# Substitutions in a minibinder against a bacterial parvulin-like PPIase

Target, a parvulin-like PPIase: MSDQIRASHILVSHADAPQANTQLSAEDAMKQIEALKTQIDGGTPFEQVASENSDCPSSRQGGDLGSFGRGAMVPEFDQAAFDLDVGALSGVVETAFGYHLIYRTE

Starting binder, 88 residues: QSKREIIRKLERIKRKFERLAEKLERAEEKELKEYMRLFEEYKRELQRILRMVEKVEVNAELFRAMTLATRAYLRARRAMRRAIRAFQ

A model of the two together, with the target as the first chain:
Amino acid sequence: MSDQIRASHILVSHADAPQANTQLSAEDAMKQIEALKTQIDGGTPFEQVASENSDCPSSRQGGDLGSFGRGAMVPEFDQAAFDLDVGALSGVVETAFGYHLIYRTE
Amino acid sequence: QSKREIIRKLERIKRKFERLAEKLERAEEKELKEYMRLFEEYKRELQRILRMVEKVEVNAELFRAMTLATRAYLRARRAMRRAIRAFQ
Repeated sequence: MSDQIRASHILVSHADAPQANTQLSAEDAMKQIEALKTQIDGGTPFEQVASENSDCPSSRQGGDLGSFGRGAMVPEFDQAAFDLDVGALSGVVETAFGYHLIYRTE
Repeated sequence: QSKREIIRKLERIKRKFERLAEKLERAEEKELKEYMRLFEEYKRELQRILRMVEKVEVNAELFRAMTLATRAYLRARRAMRRAIRAFQ
């Protein structure tokens, strides 16, 4: 039927986002998301890093966003997620919220 | 507060910010203070809606709605900052 994937993400917001509790500049948010990527590349489970560090409420779900088809997300996120193989981690992706890492689980 | 209700609230506040951004982009000096007041009102509304998200499961649809509303907020904020600079 429609082409579906399942993906999880980590968000590090920067100060431009509307959320009340972020103080990070875009530069510092970039440094933080890159450090989180290094932790995951070094073997820390994605879900653990998401639960401990993500600024998105999906952190309660280990970053899981469930299954979705192409076009369900904003373009920059959608493109990055659908370019991943199962089990792959994206590079840093920017949205209006800040910086993301995306991990494809299905 | 169901996930569907939260999505509808996000879509509504997105449209409010989009319309406000258009007004700010063509604002005259005399209108700026009123539009800045509306911006702060809408920002508080968006923050309240985003807090409601903390009580529900986040899926792709809800996350998309959150992202689009935030993008509209940022457009309006940029327009407001530009207008402030233009009339200082």

The binder's third helix sets Phe63 in a largely hydrophobic target pocket lined by His9, Cys56, Leu65, Met73, Phe77, Phe97 and His100, then runs past target Val74 and Ala96 toward Asp16. Helix 2 and the following loop meet target Pro18 and the stretch from Pro57 to Gln61. All structures and outcomes here are computed; none of these binders has been made or assayed.

## Round 1: M36K/E57R/A60P

M36K/E57R/A60P leaves the binder's predicted hold on the target about as it was. In the loop, Arg57 gains a salt bridge to target Asp64 but approaches the target's like-charged Arg6. Binder Pro60, lacking an amide hydrogen, trades a backbone hydrogen bond with target Leu65 for packing, while binder position 36 makes no lasting contact. Gains and losses may cancel, and the starting design stays.

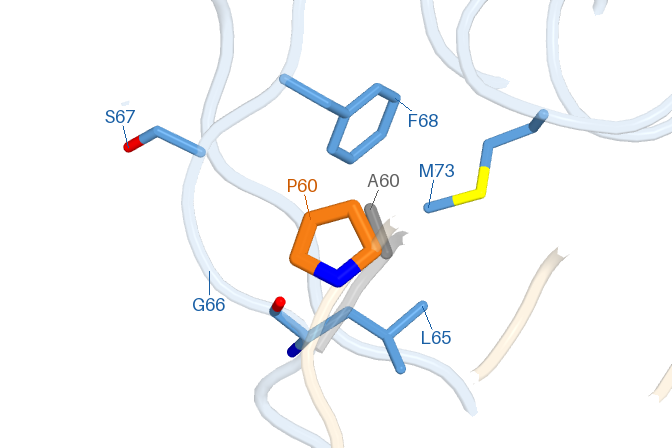
A60P, with the old side chain gray, the new one orange, and target residues including Leu65, Phe68 and Met73 blue. Here and below, any dashes link polar atoms that lie close in one sampled model; the description keeps to bonds found in a majority of the models.

## Round 2: V53F/E57M/R77F

Following V53F/E57M/R77F, predicted binding is reduced. Binder Phe53 still rests on target Pro57, and Met57 settles against target Gln61. In helix 3, Phe77 cannot reproduce arginine's salt bridge and hydrogen bond to target Asp16, a plausible source of the loss.

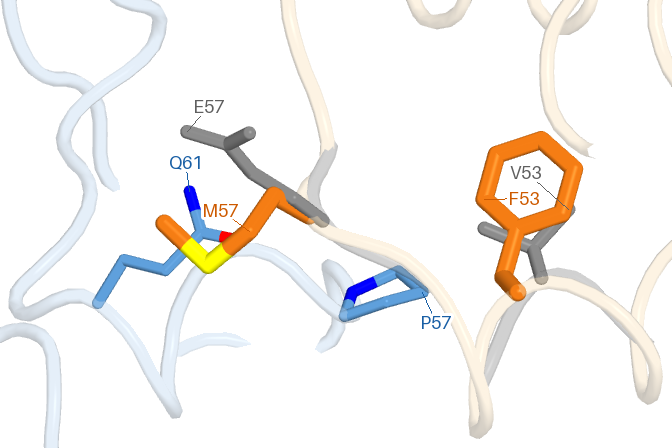
V53F and E57M beside target Pro57 and Gln61.

## Round 3: L46Y/V53A/A60S

When L46Y/V53A/A60S is introduced, the modelled complex is weaker. Binder Tyr46 and Ser60 keep their predecessors' contacts, but the short Ala53 in helix 2 hardly reaches target Pro57. Binder Phe63 also loses target Cys56, so thinner packing may be responsible.

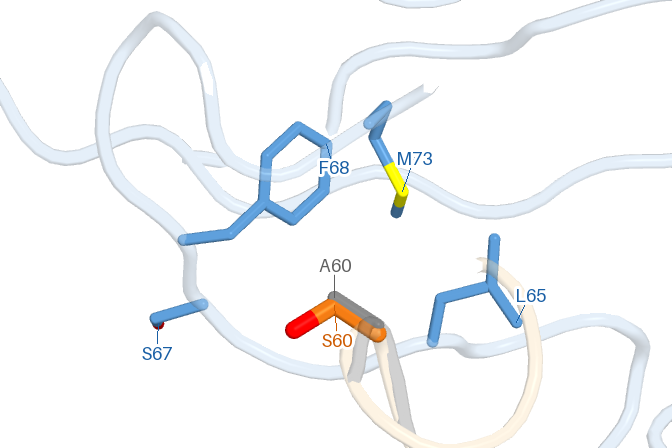
A60S near target Leu65, Phe68 and Met73.

## Round 4: L46M/L68A

For binding, L46M/L68A is predicted to be harmful. Binder Met46 lies against target Pro18 as leucine did, whereas Ala68 in helix 3 falls short of target Val74. Less cover for that nonpolar side chain may be the cost.

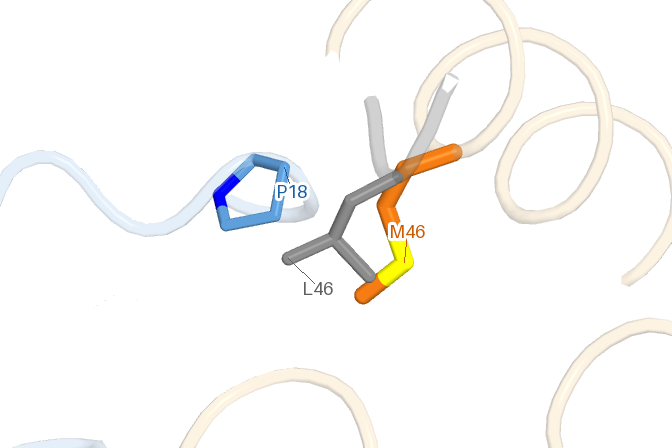
L46M beside target Pro18.

## Round 5: E57Q/F63Y/R81Q

E57Q/F63Y/R81Q weakens predicted binding. Binder Tyr63 stays at the pocket but loses target Phe77, Phe97 and His100, suggesting that its hydroxyl fits poorly there. Binder Gln57 leans on target Gln61, and Gln81 gives up only a faint contact with target Asp16.

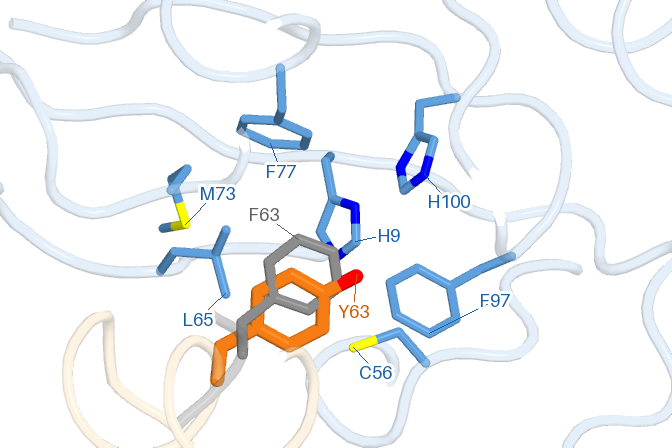
F63Y among target residues including His9, Phe77, Phe97 and His100.

## Round 6: L68Y/Y73W

L68Y/Y73W leaves the computed hold essentially unchanged. In helix 3, Tyr68 keeps target Val74, and Trp73 spreads from target Pro18 onto Asp16 and Ala17. Binder Leu74 meanwhile loses target Ala96, perhaps offsetting the added surface. Neither substitution is kept.

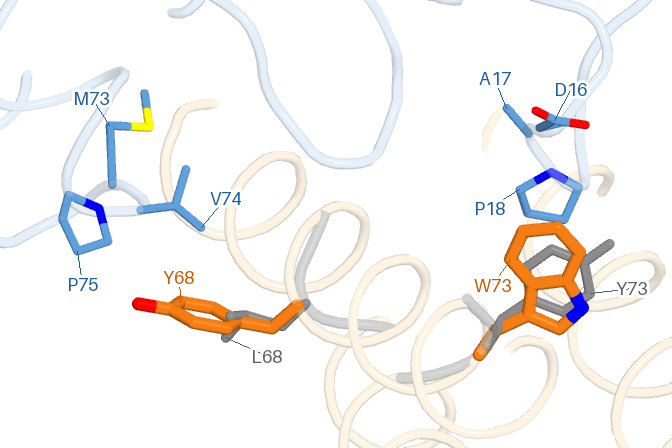
Y73W and L68Y with target Asp16, Ala17, Pro18 and Val74.

## Round 7: E57L/V58I/Y73F

Following E57L/V58I/Y73F, binding is expected to fall. In the loop, Leu57 rests on target Gln61 and Ile58 preserves valine's contacts, while binder Phe73 still meets target Pro18. These contacts do not explain the decline.

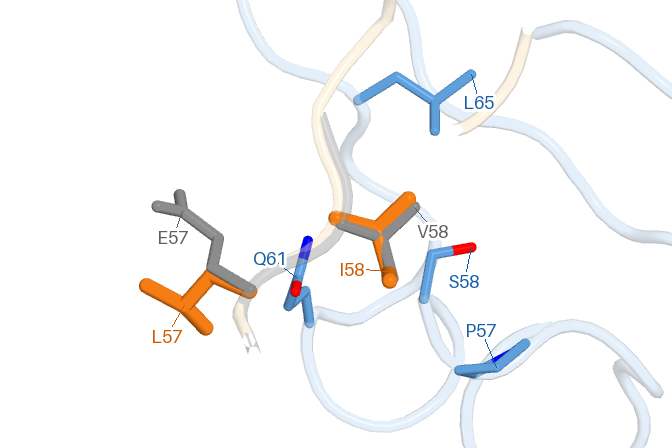
V58I and E57L near target Pro57, Ser58 and Gln61.

## Round 8: F63E/L74W/R77A

With F63E/L74W/R77A introduced, the predicted complex is far weaker. Binder Glu63 retains only target Leu65 and Met73, and a charge in this greasy pocket is probably costly. Binder Ala77 also forfeits the salt bridge to target Asp16. A new hydrogen bond from binder Trp74 to the backbone of target Ala96 does not compensate.

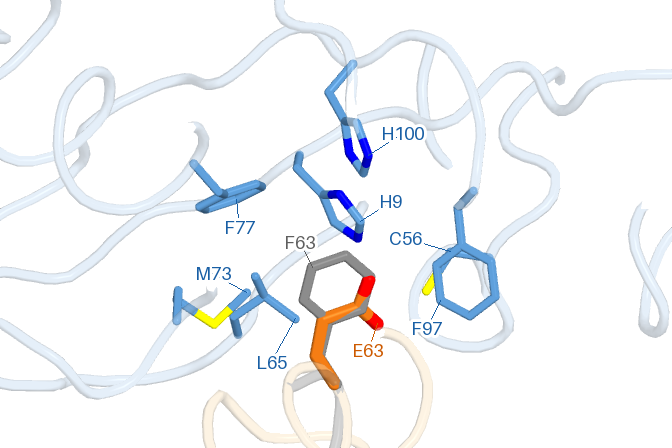
F63E among target residues including Leu65, Met73, Phe77 and Phe97.

## Round 9: L46P/K55L/L74F

For predicted binding, L46P/K55L/L74F is harmful. Proline may distort helix 2: Pro46 only grazes target Pro18, and neighbouring binder Gln47 loses its hydrogen bond to that residue. Binder Leu55 drops a marginal contact with target Arg60, while Phe74 adds target Ala17.

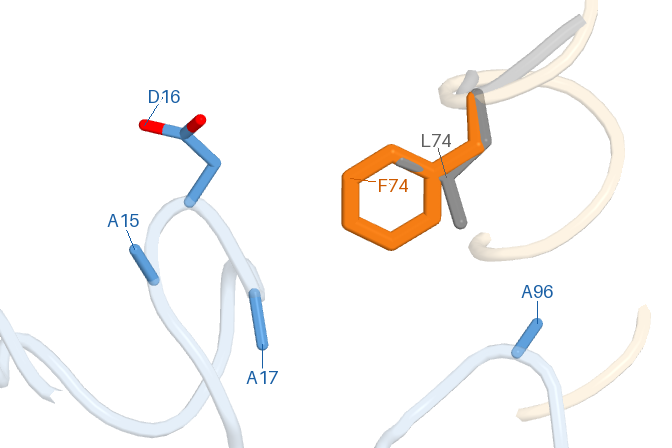
L74F beside target Asp16, Ala17 and Ala96.

## Round 10: T70G/Y73H

T70G/Y73H improves predicted binding, giving a new best design so far. In helix 3, Thr70 pressed against target Pro18, Ala96 and Phe97, which Gly70 merely brushes; His73 keeps target Pro18. Target Phe97 now meets binder Leu50 instead of Phe63 and Thr67. Removing a side chain may let the helices settle differently, though neither substitution is tried alone.

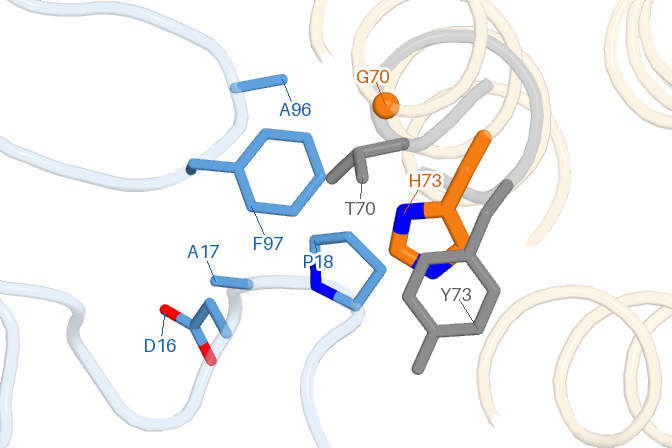
T70G and Y73H with target Pro18, Ala96 and Phe97.

## Round 11: Q47L/E54Y/M66L

Q47L/E54Y/M66L leaves the modelled hold looser than in the best design so far. Binder Leu47 touches target Gln19 but cannot make glutamine's hydrogen bond to the target's Pro18 backbone. Binder positions 66 and 50 both lose packing on target Phe97. These losses apparently outweigh Tyr54 settling on target Pro57.

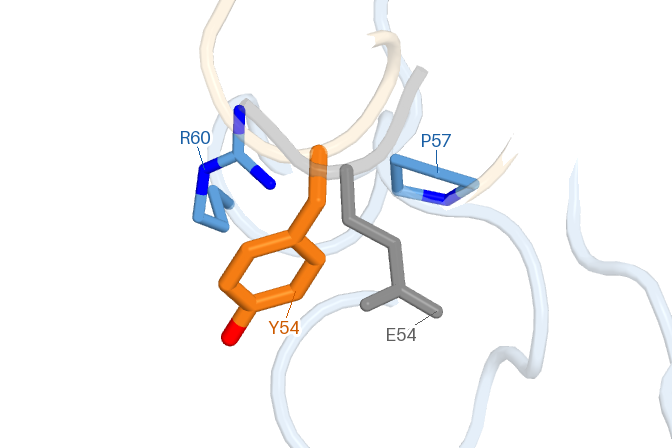
E54Y beside target Pro57 and Arg60.

## Round 12: E57R/A60P/R71E

Following E57R/A60P/R71E, predicted binding is enhanced, and all three substitutions carry forward. Binder Arg57 again pairs with target Asp64, and Pro60 sits on target Leu65 and Phe68. In helix 3, Glu71 lies against target Val74, which arginine only skimmed. E57R/A60P brought no gain alongside M36K in round 1, so R71E or the changed background may make the difference.

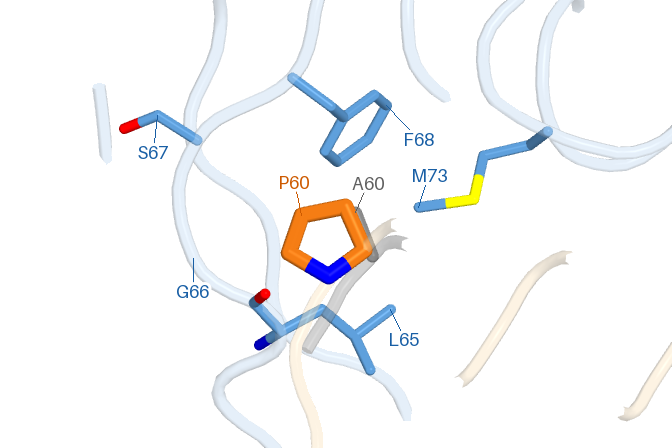
A60P near target Leu65, Phe68 and Met73.

## Round 13: K55H/R57E/V58N

When K55H/R57E/V58N is introduced, the computed complex is much weaker. Binder Glu57 loses the salt bridge to target Asp64, and polar Asn58 lacks valine's packing on target Pro57 and Ser58. Backbone hydrogen bonds to target Arg60 and Gln61 vanish, as does the faint contact of binder position 55. The whole loop seems to lose its seat.

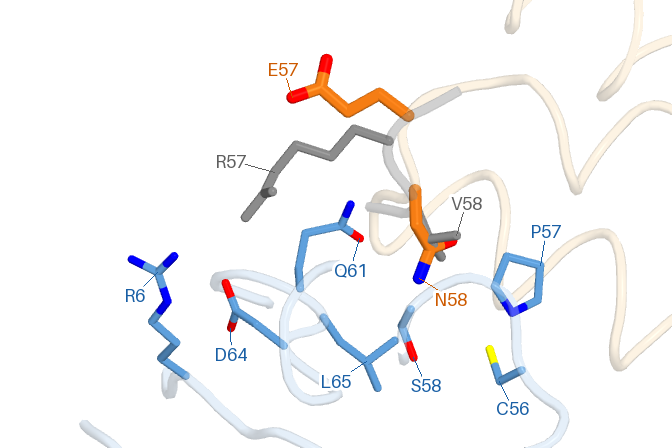
V58N and R57E with target Pro57, Ser58, Gln61 and Asp64.

## Round 14: K9M/R64Y/T67M

For binding, K9M/R64Y/T67M is predicted to be beneficial, and it becomes the best design so far. In helix 3, Tyr64 exchanges arginine's hydrogen bonds to the target backbone for packing on target Ala72, Met73 and Val74. Binder Met67 extends past target Val74 to Thr95 and Phe97. Broader nonpolar coverage probably helps, although binder Leu68 loses target Val74. Position 9 in helix 1 has no stable contact before or after.

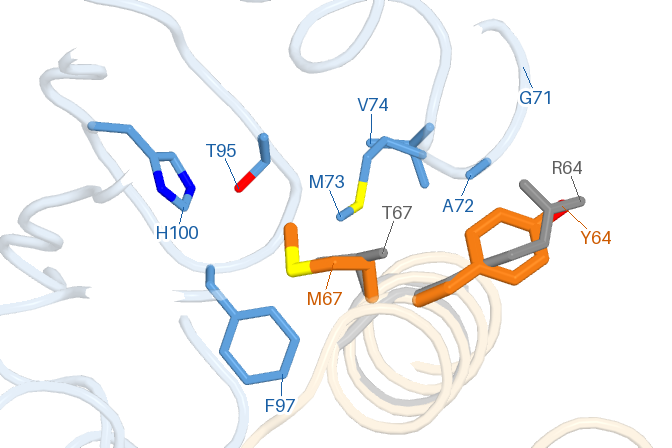
R64Y and T67M with target Ala72, Met73, Val74, Thr95 and Phe97.

## Round 15: R57P/G70A

R57P/G70A is expected to weaken binding. Binder Pro57 abandons the salt bridge to target Asp64. Binder Ala70 restores packing on target Pro18, Ala96 and Phe97, but its methyl might prop the helix away, as threonine may have done. The two effects cannot be separated.

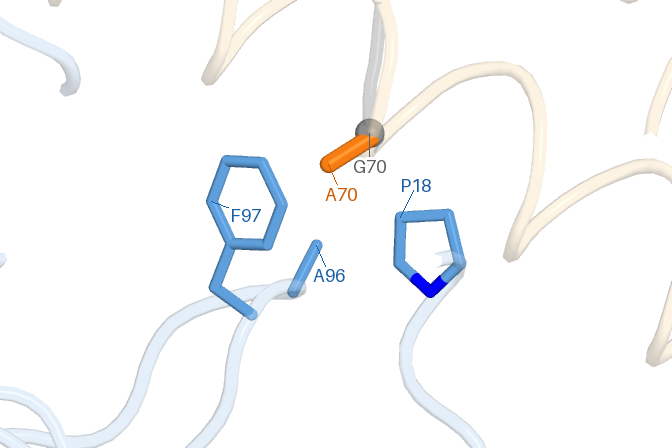
G70A beside target Pro18, Ala96 and Phe97.

## Round 16: Q47W/P60R/H73M

Q47W/P60R/H73M leaves the predicted hold far looser. Binder Trp47 swaps the hydrogen bond to target Pro18 for contact with Ala20, and binder Leu46, Leu50 and Glu54 all lose packing, suggesting that helix 2 is displaced. The binder's new Arg60 bonds to the target backbone at Leu65 and Ala72, and its Met73 keeps target Pro18, without making up the loss.

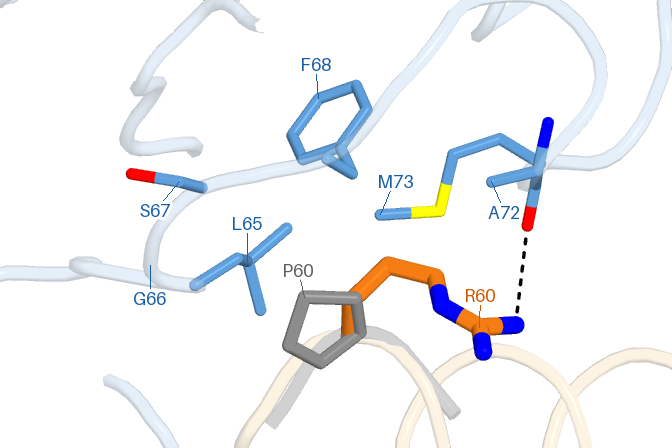
P60R near target Leu65, Phe68, Ala72 and Met73.

## Round 17: R57F/M67K/R81L

Following R57F/M67K/R81L, predicted binding is sharply reduced. The variant cannot be placed reliably, so its contacts are unknown. It removes the arginines that paired with target Asp64 and Asp16, and puts a charge where binder Met67 covered target Val74 and Phe97. Any of these could contribute.

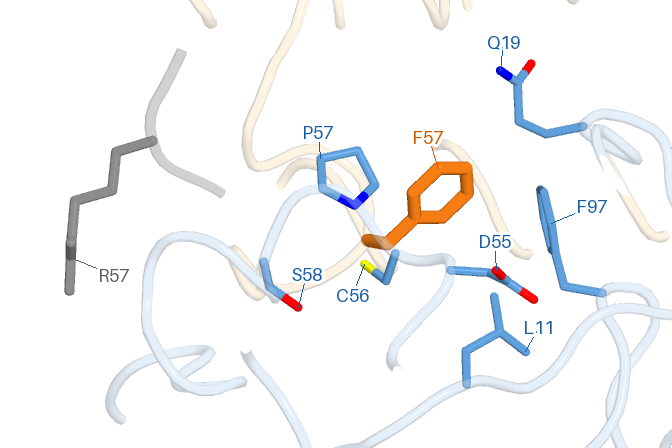
R57F, with the variant laid onto the earlier design's pose, and target residues including Cys56, Pro57, Ser58 and Phe97.

## Round 18: L50F/V56Y

When L50F/V56Y is introduced, the modelled complex is weaker. In helix 2, Phe50 adds target Pro18 and Gln19 to its contact with Phe97. However, binder Tyr56 loses the loop's backbone hydrogen bond to target Arg60, and Glu54 slips off target Pro57. The added bulk may disturb this edge of the interface.

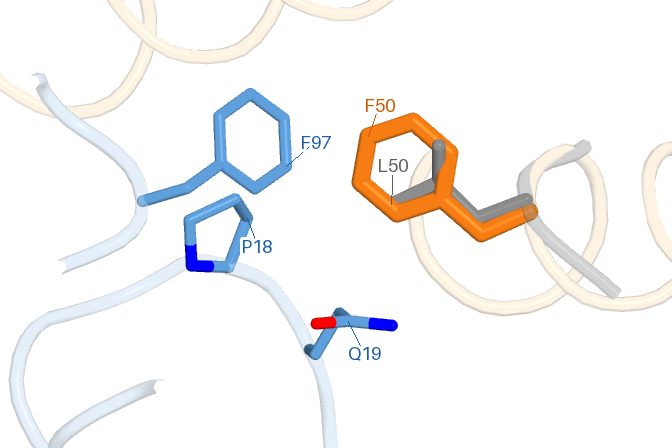
L50F beside target Pro18, Gln19 and Phe97.

## K9M/E57R/A60P/R64Y/T67M/T70G/R71E/Y73H

The best design overall combines rounds 10, 12 and 14. It is predicted to bind far better than the start, with a confidently modelled interface.

Final sequence: QSKREIIRMLERIKRKFERLAEKLERAEEKELKEYMRLFEEYKRELQRILRMVEKVRVNPELFYAMMLAGEAHLRARRAMRRAIRAFQ

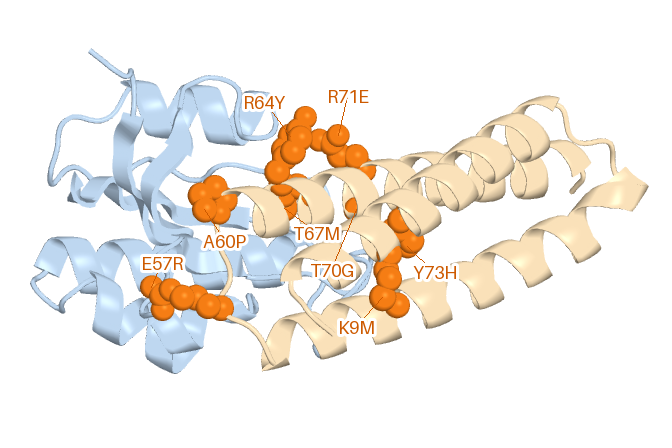
The whole final complex, with the target pale blue, the binder pale orange, and side chains that differ from the start as orange spheres.

## What this target wants from a binder

The predictions favor a hydrophobic centre on helix 3: Phe63 in the pocket, with Tyr64 and Met67 covering the surface around target Val74. They also favor glycine at binder position 70, together with His73 against target Pro18, and accommodate binder Pro60 and Glu71, though the latter ends up near the target's like-charged Glu76.

Around this centre, the favored design has Val58 on target Pro57 and Ser58, loop backbone hydrogen bonds to target Arg60 and Gln61, and Gln47 bonded to the backbone of target Pro18. Binder Arg57 and Arg81 pair with target Asp64 and Asp16, respectively.

Because substitutions come in groups, individual preferences remain inferences. The predictions argue against polar or charged groups at binder position 63, asparagine at 58, lysine at 67, proline within helix 2, bulky aromatics at 47 or 56, and stripping away the arginines that meet the target's aspartates.